Designing a minibinder against a Deinococcus DUF179 protein

The starting design is a 65-residue minibinder that lays its first strand alongside a strand of its target, a DUF179 domain-containing protein from Deinococcus.

Target sequence: MTLSMLVATPQLAGSVFERGVLLLLEEQGGALGLLLNRPAGVSIGDLLPDAGQAARSLPAYQGGPVERSAGWCLYASPTGEAAETELAPQLWLSRDREVLGRLLAGEQPFYLLLGYAGWAPGQLEREEREGSWLWGEVSSEDLGALLWGTPDERKWLAASELLGTLPGNVVGGAQA

Starting design: SPIIFLGKVSKEKIEELLKQGISVIVLDYDKNKIYLYNAKTGEKKEFEVNEKEARKKRKELIKLL

Structure prediction before any mutation:
């Protein structure tokens, strides 16, 4: 089973996506992405004072520039609530408040991602052709190692290696 | 590591990189083709793939270099 990832090339230096690594989700009419390596600068405990002991020490993340008040949870084991999606073995996604409550009270690590990135139909393909993104698929095992075993500052190069080349080795083409 | 061009690139640029020992991959999405230029062997390979298949096969194609 494979999942789609985006790695920002150096062309995106100075943007909100500089050196970014995103999990890409298919959407009807476009694409949605969640940044995986952009800590928000606060812990979950700072943001949500009622968080349990395990959760409160976790960093919160910036998932992208759109709807930054909306939280996305990414985690390995299902909580049992109805409103959670299995993206792959040992990889679950939810925006549900009851799921968040279970994660805050529980012991498993998770990502709380604030906001997302969005692309209209055809937009991401054009950005790739222009050389902005290294776009490819990774196994659920490799993504898991990235999420749970790779420090944020190492994710950019680690994700690029999973996709087969360095981010600076991707060159956009001229329009025909 | 190879350099990946996402579109058209001149023959002269490809030859320049090959002389430097740098293998080249060209993704011509308009024609649904991938070209592999191996700097060590001088070999050129061509595959018919669409954009989605190219993203899935990239790692495998790089192993051919």
């Amino acid at each position: 089973m494979t999942l789609s990832m985006l790695v920002a090339t150096p062309q995106l230096a100075g943007s909100v996506f500089e050196r970014g690594v995103l999990l890409l989700l298919e959407e009807q009419g476009g694409a949605l992405g969640l940044l995986l390596n952009r800590p928000a600068g606060v812990s979950i405990g700072d943001l949500l004072p009622d968080a349990g002991q395990a959760a409160r020490s976790l960093p919160a993340y910036q998932g992208g520039p759109v709807e930054r008040s909306a939280g996305w949870c990414l985690y390995a084991s299902p909580t049992g609530e109805a409103a959670e999606t299995e993206l792959a073995p040992q990889l679950w996604l939810s925006r549900d408040r009851e799921v968040l409550g279970r994660l805050l009270a529980g012991e498993q690590p998770f990502y709380l991602l604030l906001g997302y990135a969005g692309w209209a139909p055809g937009q991401l393909e054009r950005e790739e052709r222009e050389g902005s993104w290294l776009w490819g698929e990774v196994s659920s095992e490799d993504l898991g190692a990235l999420l749970w075993g790779t420090p944020d500052e190492r994710k950019w190069l680690a994700a690029s290696e999973l996709l087969g080349t360095l981010p600076g080795n991707v060159v956009g083409g001229a329009q025909a | 590591s190879p350099i990946i061009f996402l579109g058209k690139v001149s023959k002269e640029k490809i030859e320049e990189l090959l002389k430097q020992g740098i293998s080249v991959i060209v993704l011509d999405y308009d024609k649904n083709k991938i070209y592999l230029y191996n700097a060590k062997t001088g070999e050129k390979k061509e595959f018919e793939v669409n954009e989605k298949e190219a993203r899935k096969k990239r790692k495998e194609l790089i192993k051919l270099l």

Binder Ile4 and Leu6 pair through backbone hydrogen bonds with target Asn169, Val171 and Gly173. A binder loop and the second helix meet target Glu128 and Arg129, and that helix also rests against target Trp135. All structures and binding effects here are model predictions, so experiments might show something different. Each variant is compared with the baseline, the best design so far.

1. Problem: Does the Glu51Ser variant hold the target more tightly? Solution: Seemingly not; its predicted grip loosens. Glu51, in the second helix, forms a salt bridge with target Arg129. The serine variant cannot be placed reliably, so the cause remains open.

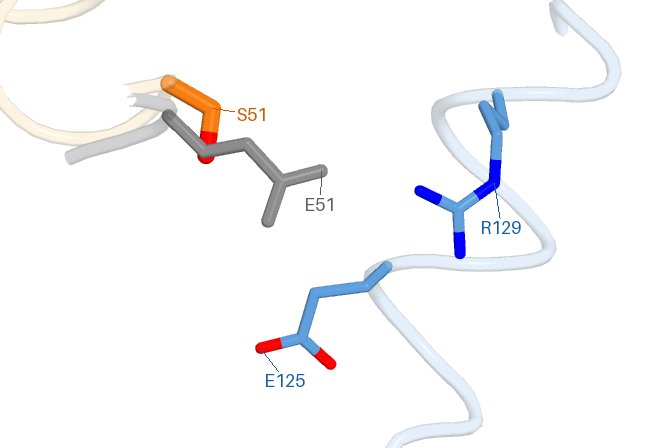
Glu51Ser near target Glu125 and Arg129, with the old side chain gray, the new one orange and target residues blue. The close-ups each come from a single predicted structure, whose polar contacts are dashed; the description keeps to bonds found in a majority of the models.

2. Problem: Is binding worse or better with Pro2Asn and Arg55Gln? Solution: Far worse, by prediction. Pro2 makes backbone hydrogen bonds with target Thr165 and Asn169, while Arg55 pairs with target Glu128 and lies against Trp135. The variant's position is uncertain. Losing the positive charge may hurt, but either change could be responsible.

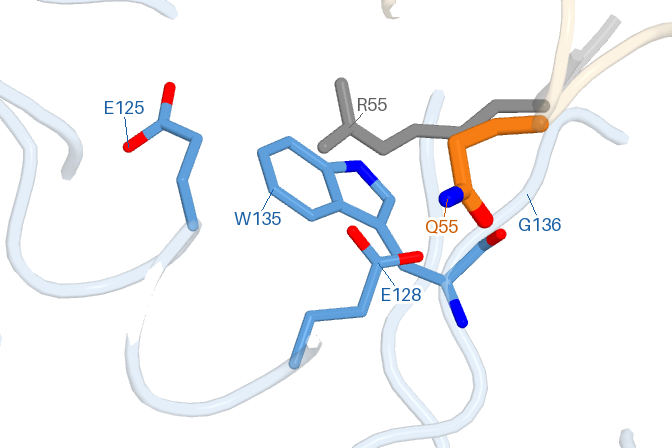
Arg55Gln, overlaid on the baseline pose, near target Glu128 and Trp135.

3. Problem: Would Ser1Asn and Ile3Gly be worth keeping? Solution: No, predicted binding declines. In the baseline, Ser1 touches target Leu166, and both residues contact target Asn169. No dependable pose emerges afterward. Flexible glycine may loosen the first strand, though its effect is not isolated.

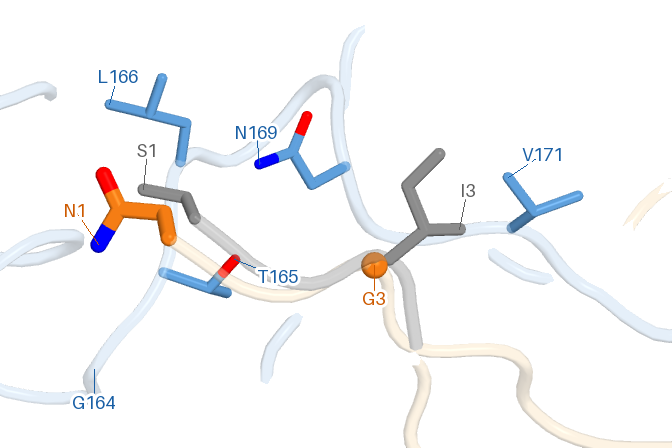
Ser1Asn and Ile3Gly near target Leu166, Asn169 and Val171.

4. Problem: Does Asp30Asn make this a better binder? Solution: No, it is predicted to be much the same. The neutral amide gives up this loop's salt bridge to target Arg129, suggesting that the pairing is dispensable. The starting design remains the baseline.

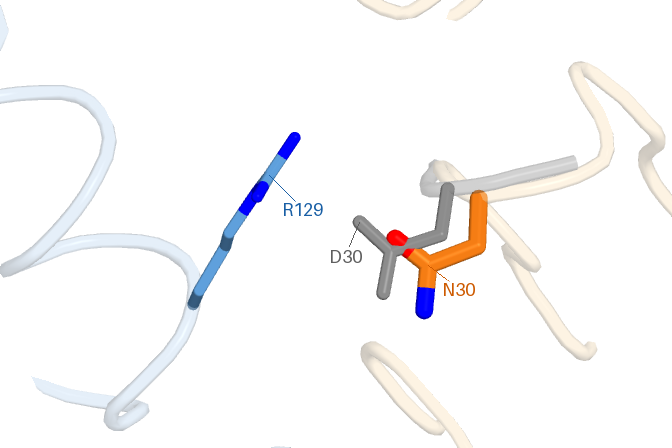
Asp30Asn beside target Arg129.

5. Problem: Up, down or flat: where does Ile3Met send binding? Solution: Up, in the model. Both side chains lie against target Asn169, and binder Arg58 loses its salt bridge to target Glu128, so the contacts do not explain the gain. Met3 joins the baseline.

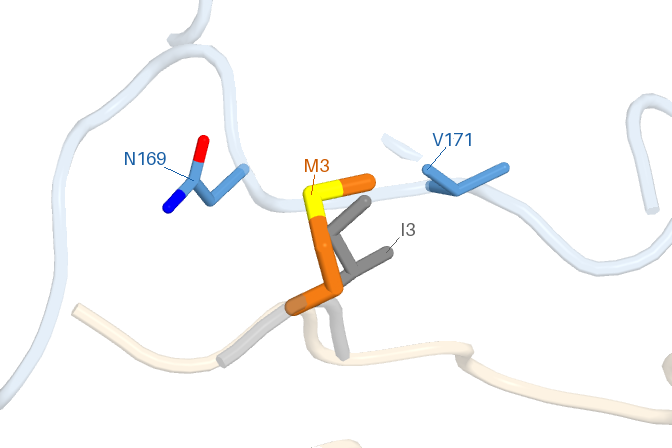
Ile3Met beside target Asn169 and Val171.

6. Problem: Do Phe5Ala and Ile62Phe tighten the hold? Solution: Seemingly not; the modelled grip loosens greatly. Phe5 covers target Val171 and Ala176, and Ile62, in the second helix, meets target Gly164. The variant has no reliable placement. Alanine may remove useful nonpolar surface, phenylalanine may crowd the helix contact, or both.

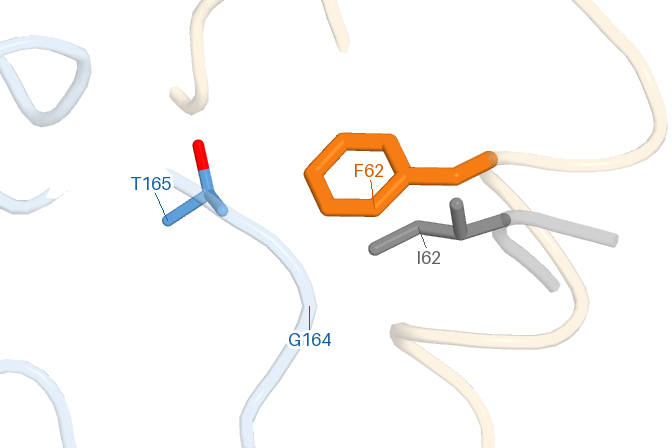
Ile62Phe beside target Gly164 and Thr165.

7. Problem: Is binding worse or better with Tyr29Trp? Solution: Worse, as computed. Either ring rests on target Arg129, but neighboring binder Asp30 loses its salt bridge. Variant 4 tolerates that loss, so an awkward fit of the larger ring in this loop seems likelier.

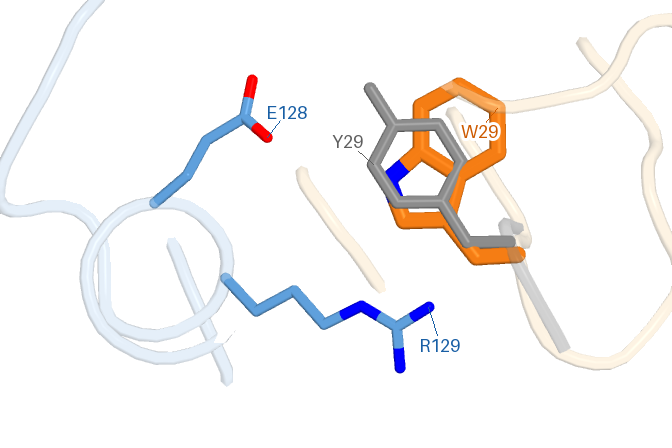
Tyr29Trp beside target Glu128 and Arg129.

8. Problem: Would Leu6Met be worth adopting? Solution: Yes, predicted binding improves. Methionine preserves the strand pairing and the contacts with target Glu128, Arg129 and Val170, and also reaches Gly172. Binder Glu51 no longer sits close to the like-charged target Glu128. A more pliable fit or reduced repulsion may help, and Met6 is carried forward.

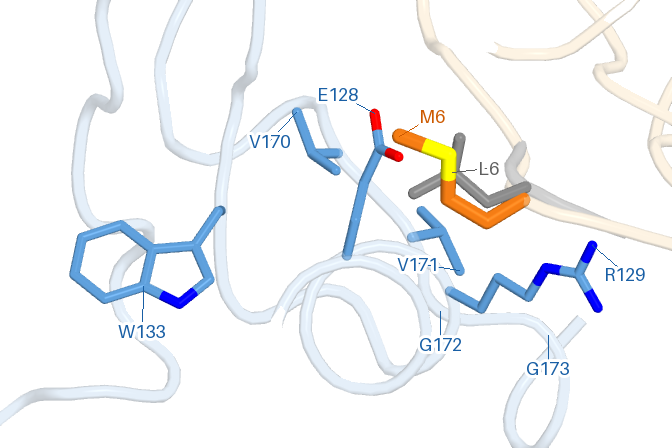
Leu6Met among target Glu128, Arg129, Val170 and Gly172.

9. Problem: Do Asn50Thr and Glu51Pro make a better binder? Solution: Yes, the model says they do. Position 50 has no lasting target contact before or after. Proline gives up the salt bridge to target Arg129, while binder Tyr29 gains a hydrogen bond to target Glu128. The pair may steady the start of the second helix, which suggests that variant 1 suffers from more than a missing charge. Both changes enter the baseline.

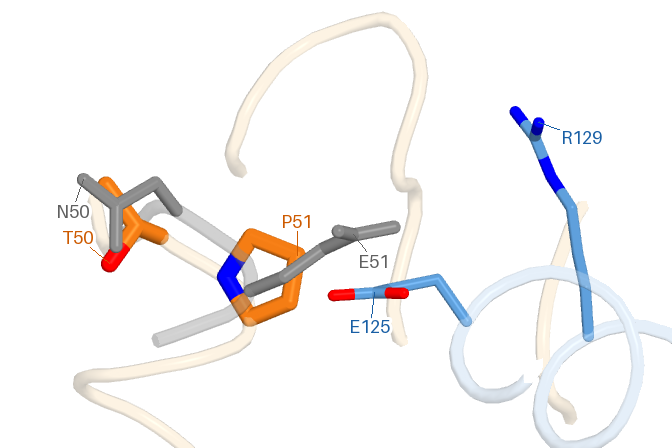
Asn50Thr and Glu51Pro with target Glu125 and Arg129.

10. Problem: Up, down or flat: how does Lys31Glu affect binding? Solution: Essentially flat, by prediction. Neither side chain engages the target consistently from this loop, which probably explains why reversing the charge matters little. Lys31 stays.

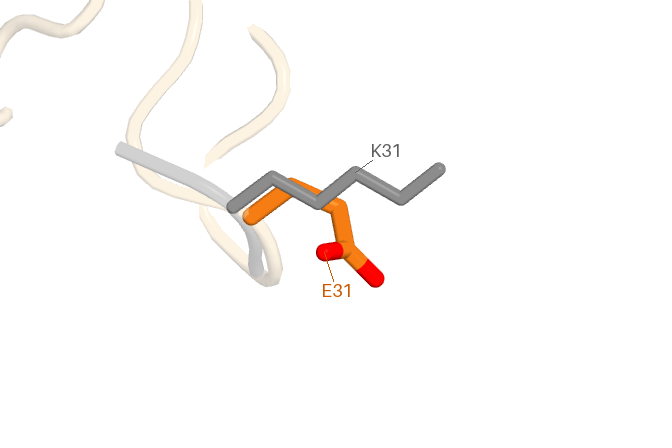
Lys31Glu, with no target residue near enough to draw.

11. Problem: Does the Met6Tyr variant hold on more tightly? Solution: Seemingly not; its computed grip stays similar. Tyrosine keeps the contacts with target Glu128, Arg129 and Val170, adding a hydrogen bond to Glu128 and a backbone bond to Gly173. The cost of taking its hydroxyl out of water may offset these gains. Met6 stays.

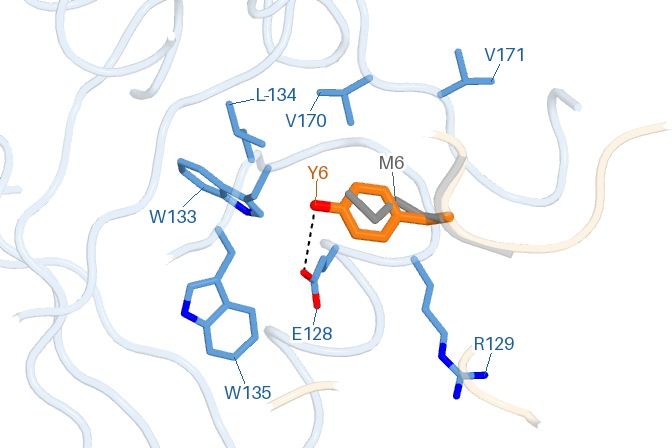
Met6Tyr among target Glu128, Arg129 and Val170.

12. Problem: Is binding worse or better with Arg58Phe? Solution: Far worse, in the model. From the second helix, arginine hydrogen-bonds to the backbone of target Trp135 and Leu163. Phenylalanine only grazes target Leu134 and Leu163, and binder Tyr29 loses its hydrogen bond to target Glu128 and its contact with Arg129. The site seems to need a hydrogen-bond donor, which the phenyl ring lacks.

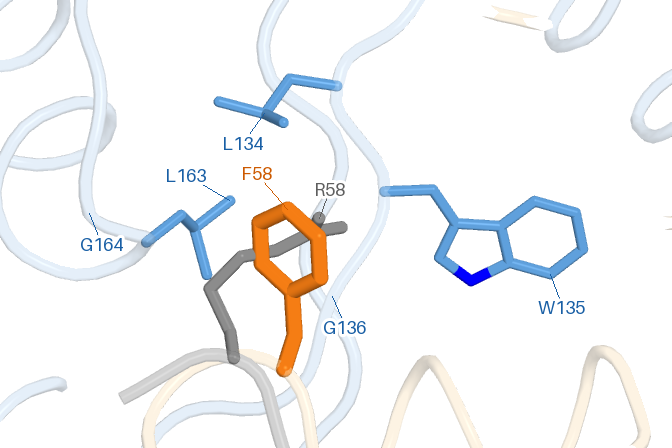
Arg58Phe near target Leu134, Trp135 and Leu163.

13. Problem: Would Pro2His and Arg58Trp be worth keeping? Solution: Yes, predicted binding improves greatly. His2 hydrogen-bonds to target Thr165, where proline relies on a backbone bond. Trp58 loses the bond to target Leu163 but keeps the one to Trp135, plausibly through the ring NH that phenylalanine lacks. Binder Met3, Ile4 and Met6 gain contacts with target Val171, Val170 and Gly173 respectively, while Ser1 releases target Leu166 and Asn169. Neither change can take sole credit, and both join the baseline.

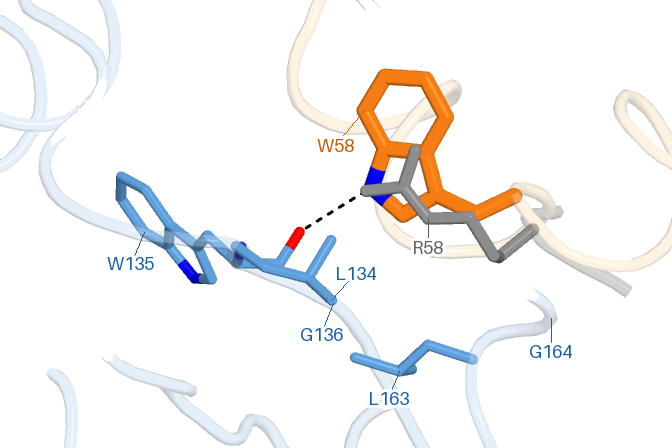
Arg58Trp near target Leu134, Trp135 and Leu163.

14. Problem: Do His2Gln and Lys8Trp make a better binder? Solution: No, a much worse one is predicted. His2 contacts target Thr165 and Asn169, and Lys8, just past the strand, pairs with the backbone of target Ala174. Either end of the strand might be disturbed, but without a trustworthy pose the cause is unclear.

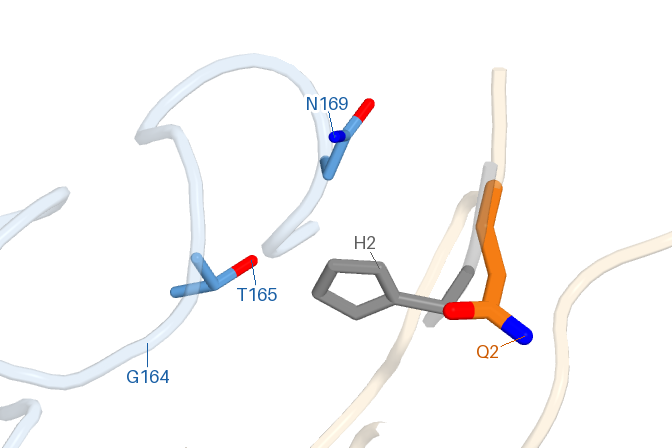
His2Gln near target Thr165 and Asn169.

15. Problem: Up, down or flat: what does Arg55Thr do to binding? Solution: Sharply down, as computed. Arg55 forms a salt bridge with target Glu128, rests on Trp135 and shares a backbone bond with Glu137. The variant cannot be positioned with confidence. Short, neutral threonine probably cannot replace arginine's reach and charge, a reading consistent with variant 2.

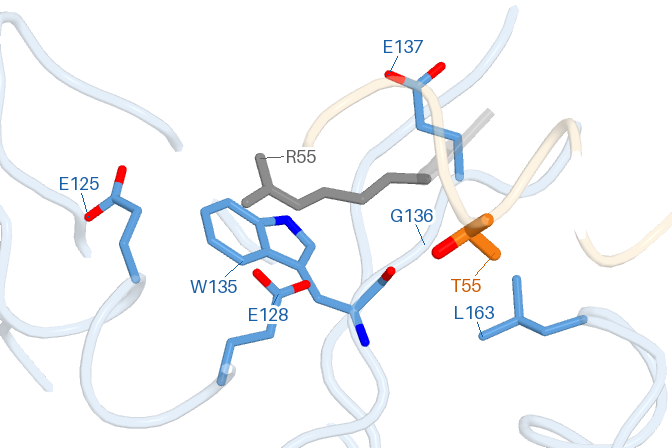
Arg55Thr, overlaid on the baseline pose, near target Glu128, Trp135 and Glu137.

16. Problem: Do Met3Ile and Trp58Arg tighten the hold? Solution: Seemingly not; the predicted grip loosens. Ile3 only brushes target Asn169 and Val171, where methionine sits snugly. Arg58 keeps the bond to target Trp135 and adds contacts with Leu134, Leu163 and Thr165, yet binder His2, Ile4 and Met6 each lose some contact. A less well seated strand may outweigh arginine's gains, though the two changes are not separated here.

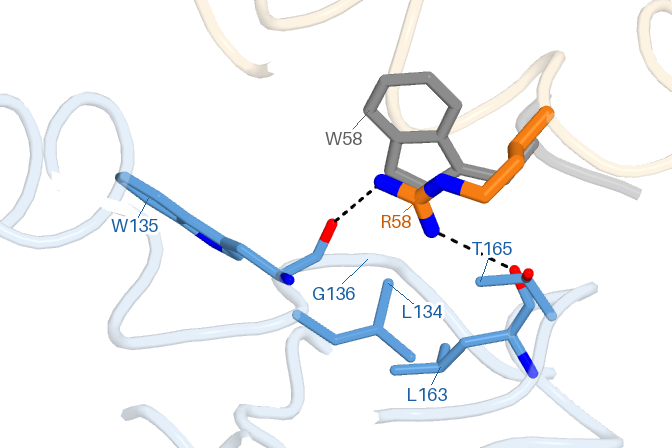
Trp58Arg near target Leu134, Trp135, Leu163 and Thr165.

The best design is variant 13, which carries Pro2His, Ile3Met, Leu6Met, Asn50Thr, Glu51Pro and Arg58Trp. It is predicted to bind far better than the start, with a confidently modelled interface.

Final design: SHMIFMGKVSKEKIEELLKQGISVIVLDYDKNKIYLYNAKTGEKKEFEVTPKEARKKWKELIKLL

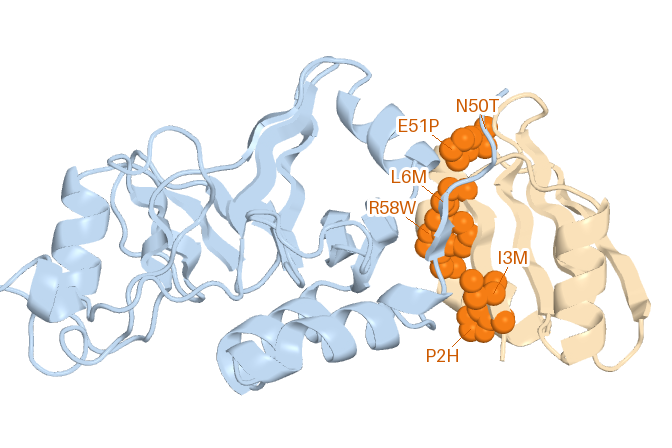
The final complex, with the target pale blue, the binder pale orange and side chains that differ from the start as orange spheres.

What does this target want from a binder? The predictions favor a strand whose positions 4 and 6 pair with the backbone of target Asn169, Val171 and Gly173. Along it, they favor histidine at 2 against target Thr165, then substantial nonpolar side chains (Met3, Ile4, Phe5 and Met6) around target Val170 and Val171. Tyrosine also serves at 6.

Beyond the strand, they favor a long, positive Arg55 and an aromatic Tyr29 facing target Glu128, and a hydrogen-bond donor at 58 for the backbone of target Trp135, with Trp58 doing best alongside His2. Thr50 with Pro51 appears to help indirectly, and salt bridges to target Arg129 seem optional.

The predictions discourage serine at 51, tryptophan at 29, threonine at 55 and phenylalanine at 58. Glycine at 3, alanine at 5 and bulky rings at 8 or 62 are also suspect, though each is seen only alongside another change.